The target is gamma carboxymuconolactone decarboxylase.

Target sequence: MNEQDLYERGLDVRRDVLGAEYVDSGLAEADDFMMTFQRAVTELAWGYAWSRPGLDRTTRAILTLGILAGLGRHQELGIYTKGAIRNGVTIDEIKEILVHVTAYCGTPAGRQAFLAAHGSLKEAGALP

Starting nanobody binder, numbered sequentially along the chain: EVQLVESGGGLVQAGGSLRLSCVASGITIDDSQIAWYRQPPGNERDWVATIWKDNIIYADSVKGRFTVSRDNAKNTLYLQMNSLEPEDTATYYCWDSYNKIWGQGTLVTVSS

Predicted complex (target, then binder):
Amino acid sequence: MNEQDLYERGLDVRRDVLGAEYVDSGLAEADDFMMTFQRAVTELAWGYAWSRPGLDRTTRAILTLGILAGLGRHQELGIYTKGAIRNGVTIDEIKEILVHVTAYCGTPAGRQAFLAAHGSLKEAGALP
Amino acid sequence: EVQLVESGGGLVQAGGSLRLSCVASGITIDDSQIAWYRQPPGNERDWVATIWKDNIIYADSVKGRFTVSRDNAKNTLYLQMNSLEPEDTATYYCWDSYNKIWGQGTLVTVSS
Repeated sequence: MNEQDLYERGLDVRRDVLGAEYVDSGLAEADDFMMTFQRAVTELAWGYAWSRPGLDRTTRAILTLGILAGLGRHQELGIYTKGAIRNGVTIDEIKEILVHVTAYCGTPAGRQAFLAAHGSLKEAGALP
Repeated sequence: EVQLVESGGGLVQAGGSLRLSCVASGITIDDSQIAWYRQPPGNERDWVATIWKDNIIYADSVKGRFTVSRDNAKNTLYLQMNSLEPEDTATYYCWDSYNKIWGQGTLVTVSS
């Protein structure tokens, strides 16, 4: 499989997981400098990691939420929280993931992760 | 013994409308997170919409054209599909996120 095949597969998966409008908008805004990043993430994260059969997409979404929350990547956590819902993760499961982050990463990290996910879910209309 | 049964699919002309039903048994639909997905011929399932309590979110491709509603007395979720396009051709499934249960699906064919 060559780079073009990996990119095209990655783009399909990325659009399925995060939503085509969001992904396409980001690609349309990218200049040449940012396209280096866009190609890399599309191939490495989506074409390779997310495309592996060993975990289903719901499980990968849960795992990714935990990683982003634990590392304090709040902007990405918001994006992936919306993606998690479309990939079958429940609101209750998101709360459980963030409780786990709170226990293992500390209450200040947990608080910020809860706030970021909460804000994203409200913006999307998933919470009142 | 949780079951979800979809119905209301059929053949419709582009620009037309259909209403799909998802009747639940073994659960109370208002106590769960239920979603609509669709599977176009030869492709993977795509997310369409999710309802949790009174909150509903839609895929961008259907926003403004599709509406989810719920009838708690009939334990039924509805998908009202308006302004249908050939790209909407798919088997439509409802899914219970809590029990991880799919319905059997109902086929919608939109002709040009």

All structures and outcomes here are computed, so each verdict reflects a prediction about the interface and not a laboratory measurement.

## Positions 33 and 52

Problem: What happens when the binder takes Gln33Phe in CDR1 and Trp52Asn in CDR2?

Solution: The mutant ranks far lower than the starting design. Gln33 hydrogen-bonds to the backbone of target Val89 and Ile91 and rests against Thr90, while Trp52 packs on target Ile91. Phenylalanine cannot make those bonds, and asparagine offers much less nonpolar surface. The mutant has no reliable modelled pose, and either mutation could be responsible.

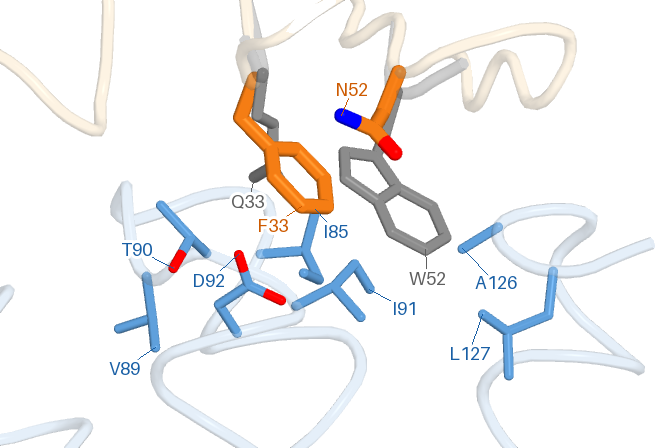
Gln33Phe and Trp52Asn overlaid on the earlier pose near target Val89, Thr90 and Ile91, with old side chains gray, new ones orange and target residues blue. Only one of the repeated predictions is pictured each time, with dashes for its possible hydrogen bonds; the text counts only contacts that most of the models share.

## Aspartate at 97

Problem: How does the binder fare with Ser97Asp in CDR3?

Solution: Predicted affinity is much lower. Ser97 only grazes Gly88 and Thr90 in a target loop, and with aspartate the binder cannot be placed with confidence. A larger, charged group may be hard to fit against this loop, especially with target Glu93 nearby.

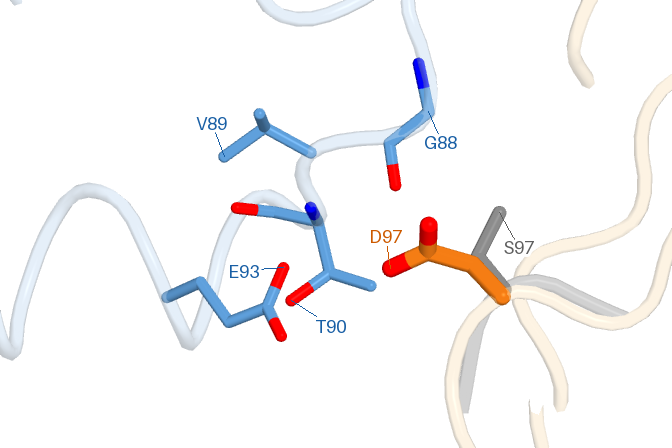
Ser97Asp overlaid on the earlier pose, with target Gly88, Thr90 and Glu93.

## Phenylalanine at 98

Problem: What is the effect of Tyr98Phe in the binder's CDR3?

Solution: It is predicted to be very harmful. Tyr98 lies against target Thr90 and hydrogen-bonds to Asp92. Phenylalanine keeps the ring but lacks the hydroxyl, and no dependable pose emerges, which suggests that the polar tip matters in this design.

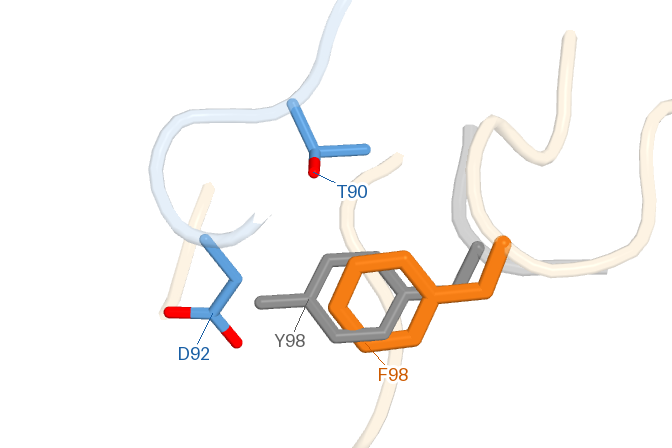
Tyr98Phe beside target Thr90 and Asp92.

## Positions 56 and 57

Problem: How do Ile56Thr and Ile57Val, neighbors in the binder's CDR2, perform together?

Solution: The mutant ranks higher and becomes the best design so far. Ile56 skims target Gly125, and Thr56 skims both Ala124 and Gly125. Ile57 packs against target Ile85, Ala124, Gly125 and Ala126, whereas Val57 keeps only the two alanines. Smaller side chains may sit more comfortably along the target's C-terminal tail, but the contacts do not explain the gain, and neither mutation can be credited alone.

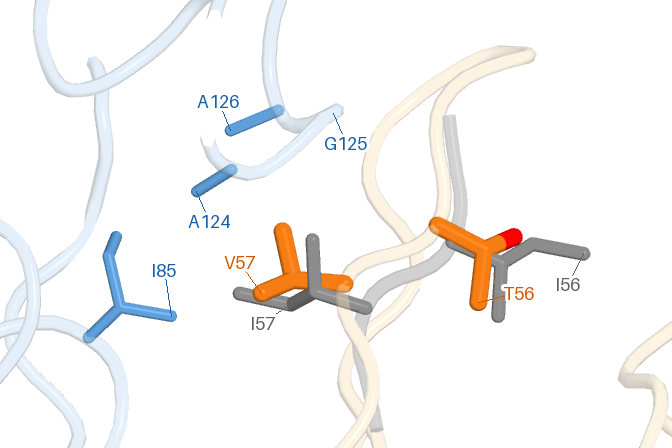
Ile56Thr and Ile57Val with target Ile85, Ala124, Gly125 and Ala126.

## Tyrosine at 50

Problem: With Thr56 and Val57 carried forward, what does Thr50Tyr in CDR2 do?

Solution: This mutant ranks far below the best design so far. Binder Thr50 packs on target Ile85. Tyrosine keeps that contact, reaches Ala126 and hydrogen-bonds to its backbone. Elsewhere, binder Asn55 gains target Pro128, while Val57 loses Ala124. The bulky ring may disturb the fit of CDR2 against the tail, costing more than the added contacts return.

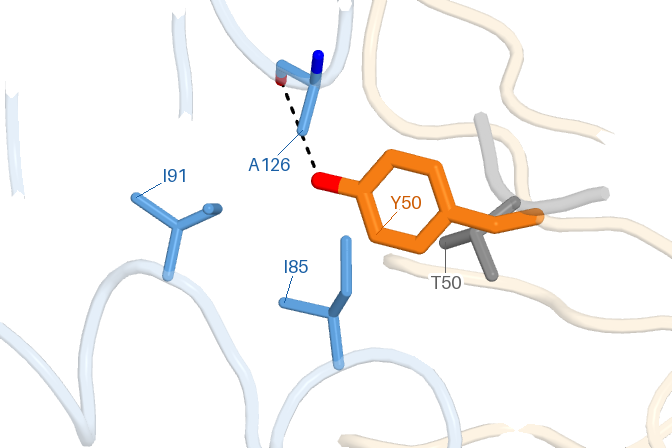
Thr50Tyr among target Ile85, Ile91 and Ala126.

## Positions 56 and 97

Problem: What follows from pairing Thr56Val in CDR2 with Ser97Lys in CDR3?

Solution: The pair is predicted to be strongly harmful. Binder Thr56 lightly touches target Ala124 and Gly125, and Ser97 lightly touches Gly88 and Thr90. The mutant yields no trustworthy pose. A long, charged lysine could crowd the target loop, although the loss of the threonine hydroxyl may also contribute.

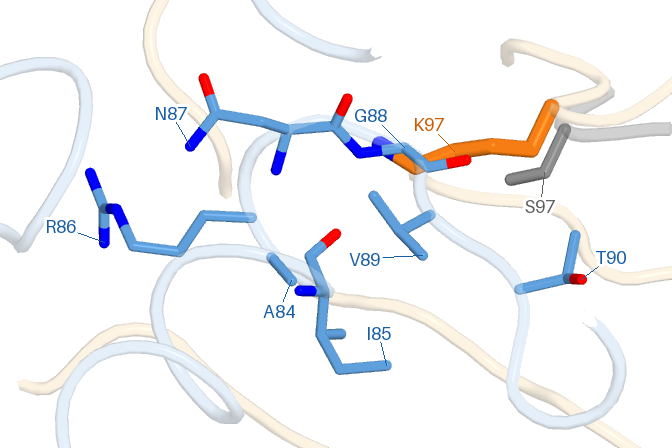
Ser97Lys overlaid on the earlier pose, with the target stretch from Ala84 to Thr90.

## Positions 97 and 98

Problem: How does the binder respond to Ser97Asp together with Tyr98Arg in CDR3?

Solution: Its predicted affinity is far lower. The mutations replace the serine beside target Gly88 and Thr90 and the tyrosine that contacts Thr90 and Asp92. Arginine could in principle pair with Asp92, but no confident pose supports that. Ser97Asp is already harmful alone in the starting design, so arginine's own effect is unclear.

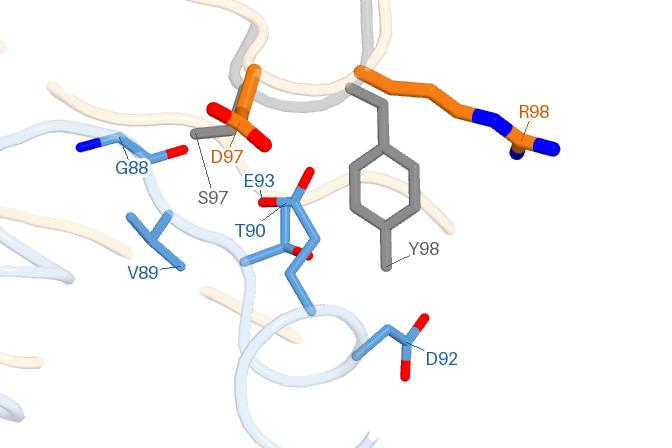
Ser97Asp and Tyr98Arg overlaid on the earlier pose near target Gly88, Thr90, Asp92 and Glu93.

## Leucine at 98

Problem: Where does Tyr98Leu in CDR3 leave the binder?

Solution: It ranks much lower. Tyrosine's packing on target Thr90 dwindles to a faint touch with leucine, and the hydrogen bond to Asp92 disappears. Like phenylalanine, leucine has no polar group to offer this acidic neighborhood, which may be why both fare poorly.

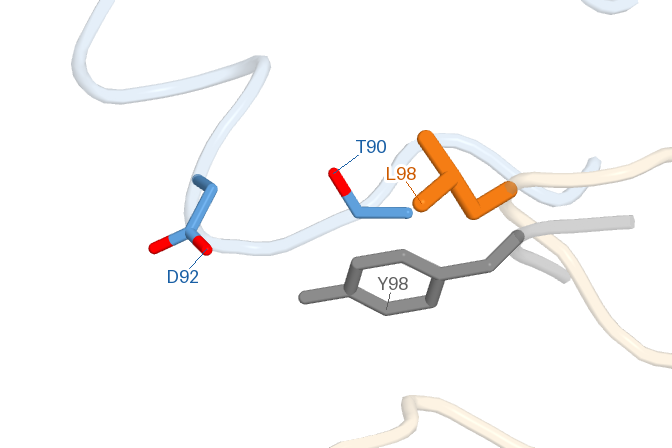
Tyr98Leu next to target Thr90 and Asp92.

## Asparagine at 57

Problem: What comes of Val57Asn in the binder's CDR2?

Solution: The mutation is predicted to be very harmful. Val57 nestles against target Ala124 and Ala126, and with asparagine the binding pose becomes uncertain. Alanine side chains cannot hydrogen-bond, so the polar amide probably gives up water without finding a good partner.

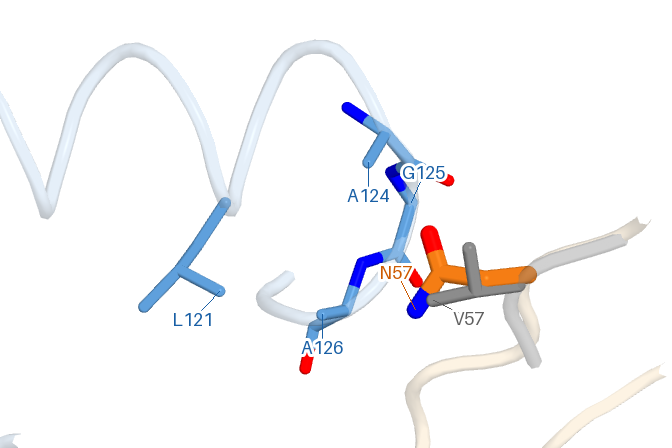
Val57Asn overlaid on the earlier pose, with target Leu121, Ala124, Gly125 and Ala126.

## Serine at 57

Problem: What about Val57Ser at the same CDR2 position?

Solution: Predicted affinity drops far below that of the best design so far. Of valine's two target partners, serine keeps Ala124 and loses Ala126, while binder Asn55 picks up Pro128. Serine is probably too small and polar to cover the two alanines.

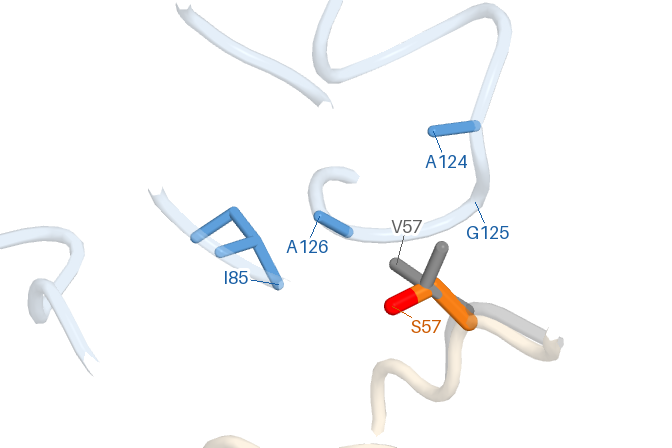
Val57Ser near target Ile85, Ala124, Gly125 and Ala126.

## Isoleucine at 55

Problem: How does Asn55Ile in CDR2 affect the binder?

Solution: The mutant ranks far lower. Asn55 lies against target Ala126 and Leu127, but isoleucine only brushes Ile91, and the binder shifts. Its framework Asp46 leaves the like-charged target Asp16 for a salt bridge with Arg86, and its Trp47 gains target Lys82 and Ile85. Meanwhile, binder Val57 loses Ala126. The new framework contacts apparently cannot make up for a looser hold on the tail.

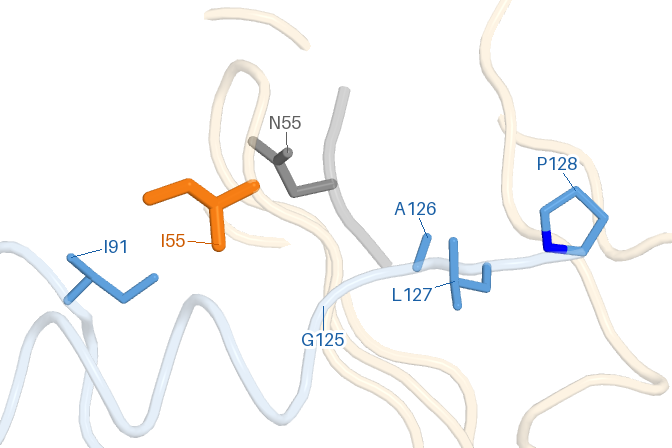
Asn55Ile with target Ile91, Ala126, Leu127 and Pro128.

## Alanine at 97

Problem: What does Ser97Ala in CDR3 do for the binder?

Solution: It is predicted to be helpful, and the mutant becomes the best design so far. Alanine grazes target Gly88 and Thr90 just as serine does, so these contacts do not explain the gain. One possibility is that the site prefers a small group with no hydroxyl to satisfy, which also fits the poor result with aspartate.

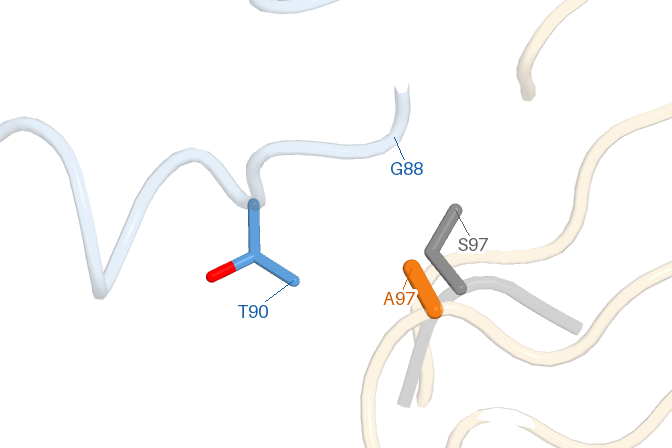
Ser97Ala beside target Gly88 and Thr90.

## Positions 34 and 98

Problem: With Ala97 now in place, what is the effect of Ile34Met in CDR1 plus Tyr98Asn in CDR3?

Solution: The pair is predicted to be harmless, ranking about the same, and is not carried forward. Neither side chain at binder position 34 makes lasting contact with the target. In the Ala97 design, Tyr98 only skims target Thr90, and asparagine does likewise. Tyrosine may matter less here, or a polar replacement may suit better than a nonpolar one. Compensation by Met34 cannot be excluded.

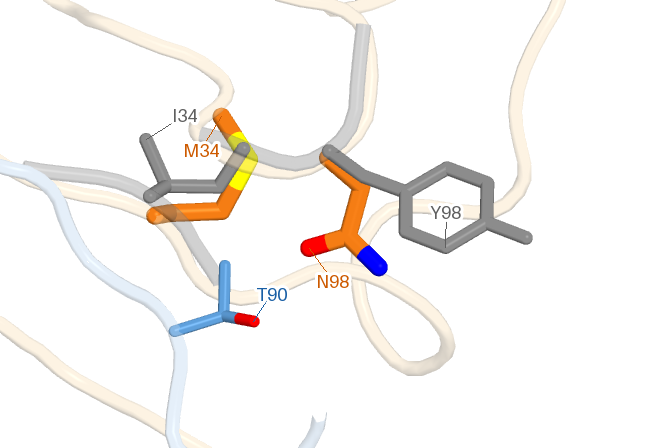
Ile34Met and Tyr98Asn, shown with target Thr90.

## Aspartate at 55

Problem: How does the binder do with Asn55Asp in CDR2?

Solution: Its predicted affinity is much lower. Asn55 packs against target Ala126 and Leu127, whereas the aspartate mutant finds no convincing pose. The two side chains are similar in shape, so a negative charge beside the nonpolar tail is a likely problem. Given the isoleucine result, the site seems to prefer a compact, neutral, polar residue.

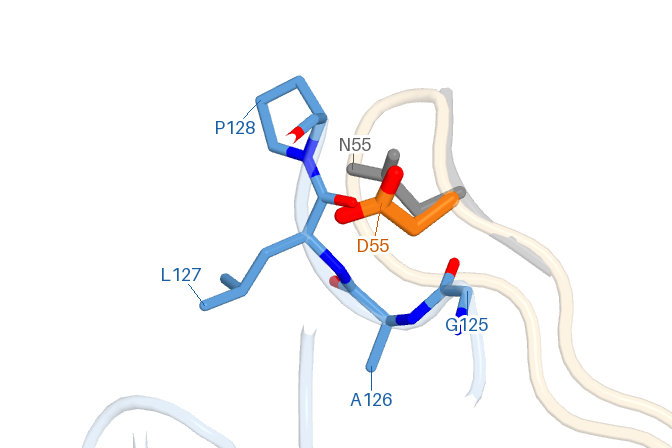
Asn55Asp overlaid on the earlier pose, with target Gly125 to Pro128.

## Tyrosine at 52

Problem: What is the result of Trp52Tyr in the binder's CDR2?

Solution: The mutant ranks about level with the best design so far, which keeps its tryptophan. Trp52 packs on target Ile91 and Leu127 in this design, and tyrosine retains both. Either aromatic side chain appears broad enough to cover this hydrophobic pair.

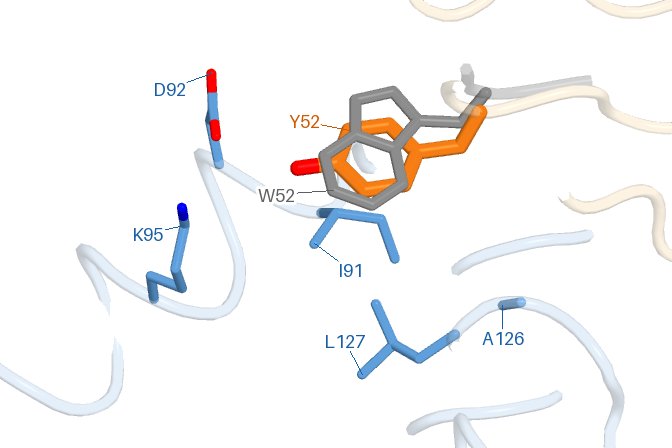
Trp52Tyr near target Ile91, Asp92 and Leu127.

## Phenylalanine at 57

Problem: How does Val57Phe in CDR2 compare?

Solution: It is predicted to be strongly harmful. Phenylalanine packs on target Ile85 but gives up both of valine's partners, Ala124 and Ala126. Together with the serine and asparagine results, this suggests that binder position 57 needs a side chain that is both nonpolar and modest in size.

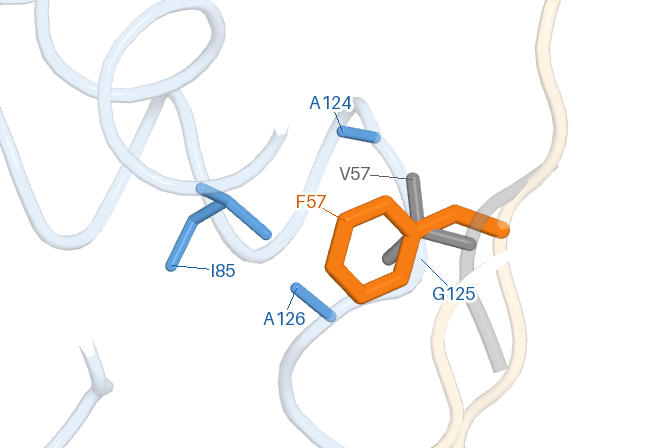
Val57Phe among target Ile85, Ala124, Gly125 and Ala126.

## Leucine at 100

Problem: What happens with Lys100Leu in the binder's CDR3?

Solution: The mutant ranks far lower. Lys100 forms a salt bridge with Glu93 on a target helix. Leucine has no charge to pair with the glutamate, and the complex is no longer modelled with confidence, so this bridge probably helps anchor CDR3.

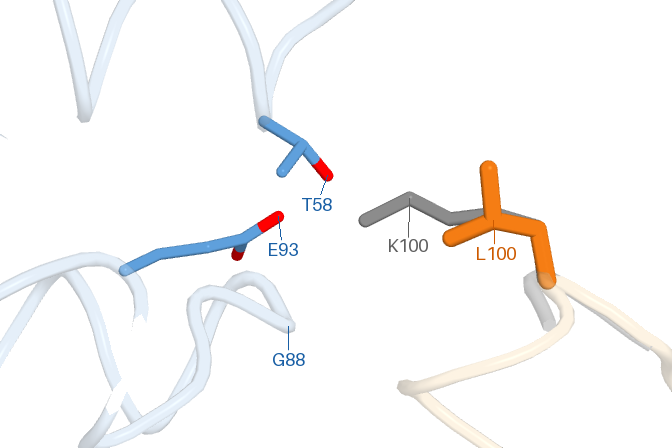
Lys100Leu overlaid on the earlier pose, with target Thr58, Gly88 and Glu93.

## Asparagine at 33

Problem: What does Gln33Asn in CDR1 do to the binder?

Solution: Predicted affinity is far lower. Gln33 reaches the backbone of target Val89 and Ile91 and packs on Thr90, while the mutant has no reliable pose. Asparagine carries the same amide on a chain one carbon shorter, so it probably cannot reach far enough to make those hydrogen bonds.

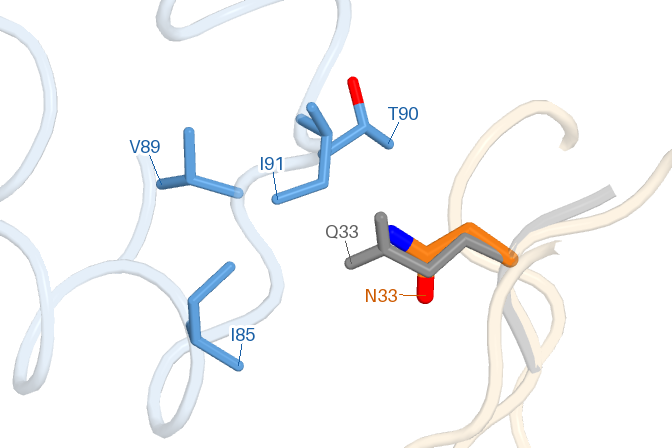
Gln33Asn overlaid on the earlier pose near target Val89, Thr90 and Ile91.

## Aspartate at 59

Problem: How does the binder fare with Ala59Asp in CDR2?

Solution: The mutant ranks higher and is kept as the best design so far. Ala59 has no steady contact with the target, whereas aspartate forms a salt bridge with Arg86 on a target helix. The gain probably comes from giving an idle position a charge that complements its neighbor.

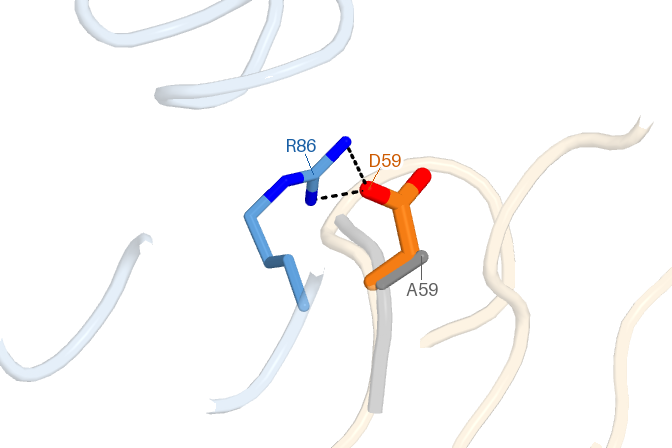
Ala59Asp with target Arg86.

## What this target wants

The best design overall carries Ile56Thr, Ile57Val, Ala59Asp and Ser97Ala. It ranks far higher than the starting design, and its interface is predicted with confidence.

Final sequence: EVQLVESGGGLVQAGGSLRLSCVASGITIDDSQIAWYRQPPGNERDWVATIWKDNTVYDDSVKGRFTVSRDNAKNTLYLQMNSLEPEDTATYYCWDAYNKIWGQGTLVTVSS

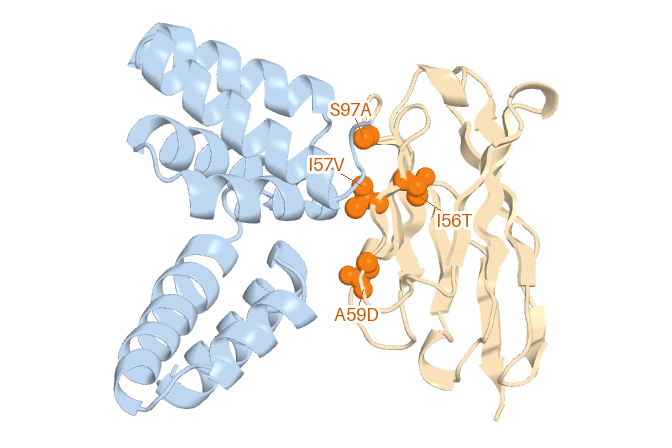
The whole final complex, with the target pale blue, the binder pale orange and the side chains that differ from the start as orange spheres.

The predictions favor a binder that holds both the target stretch from Ile85 to Glu93 and the C-terminal tail. Along the first, they favor binder Gln33 for its reach to the backbone of Val89 and Ile91, a small Ala97 beside Gly88 and Thr90, and the compact Thr50 against Ile85. Binder Tyr98 hydrogen-bonds to target Asp92 in the final design, although asparagine is tolerated there alongside Met34 and Ala97.

Charges are favored where they have partners: binder Lys100 with target Glu93, and binder Asp59 with target Arg86. The binder's framework also engages Arg86, through a backbone hydrogen bond from Tyr37 and packing by Trp47.

At the tail, the predictions favor binder Val57 against Ala124 and Ala126, with Thr56 alongside, and a neutral Asn55 against Ala126 and Leu127. Tryptophan or tyrosine at binder position 52 spans target Ile91 and Leu127.

The predictions argue against bulky rings at binder positions 50 and 57, polar residues at 57, aspartate at 55 or 97, isoleucine at 55, and phenylalanine or leucine at 98. They also disfavor shortening Gln33 or removing the charge at 100. Extra contacts do not appear to pay when they loosen the binder's fit against the tail.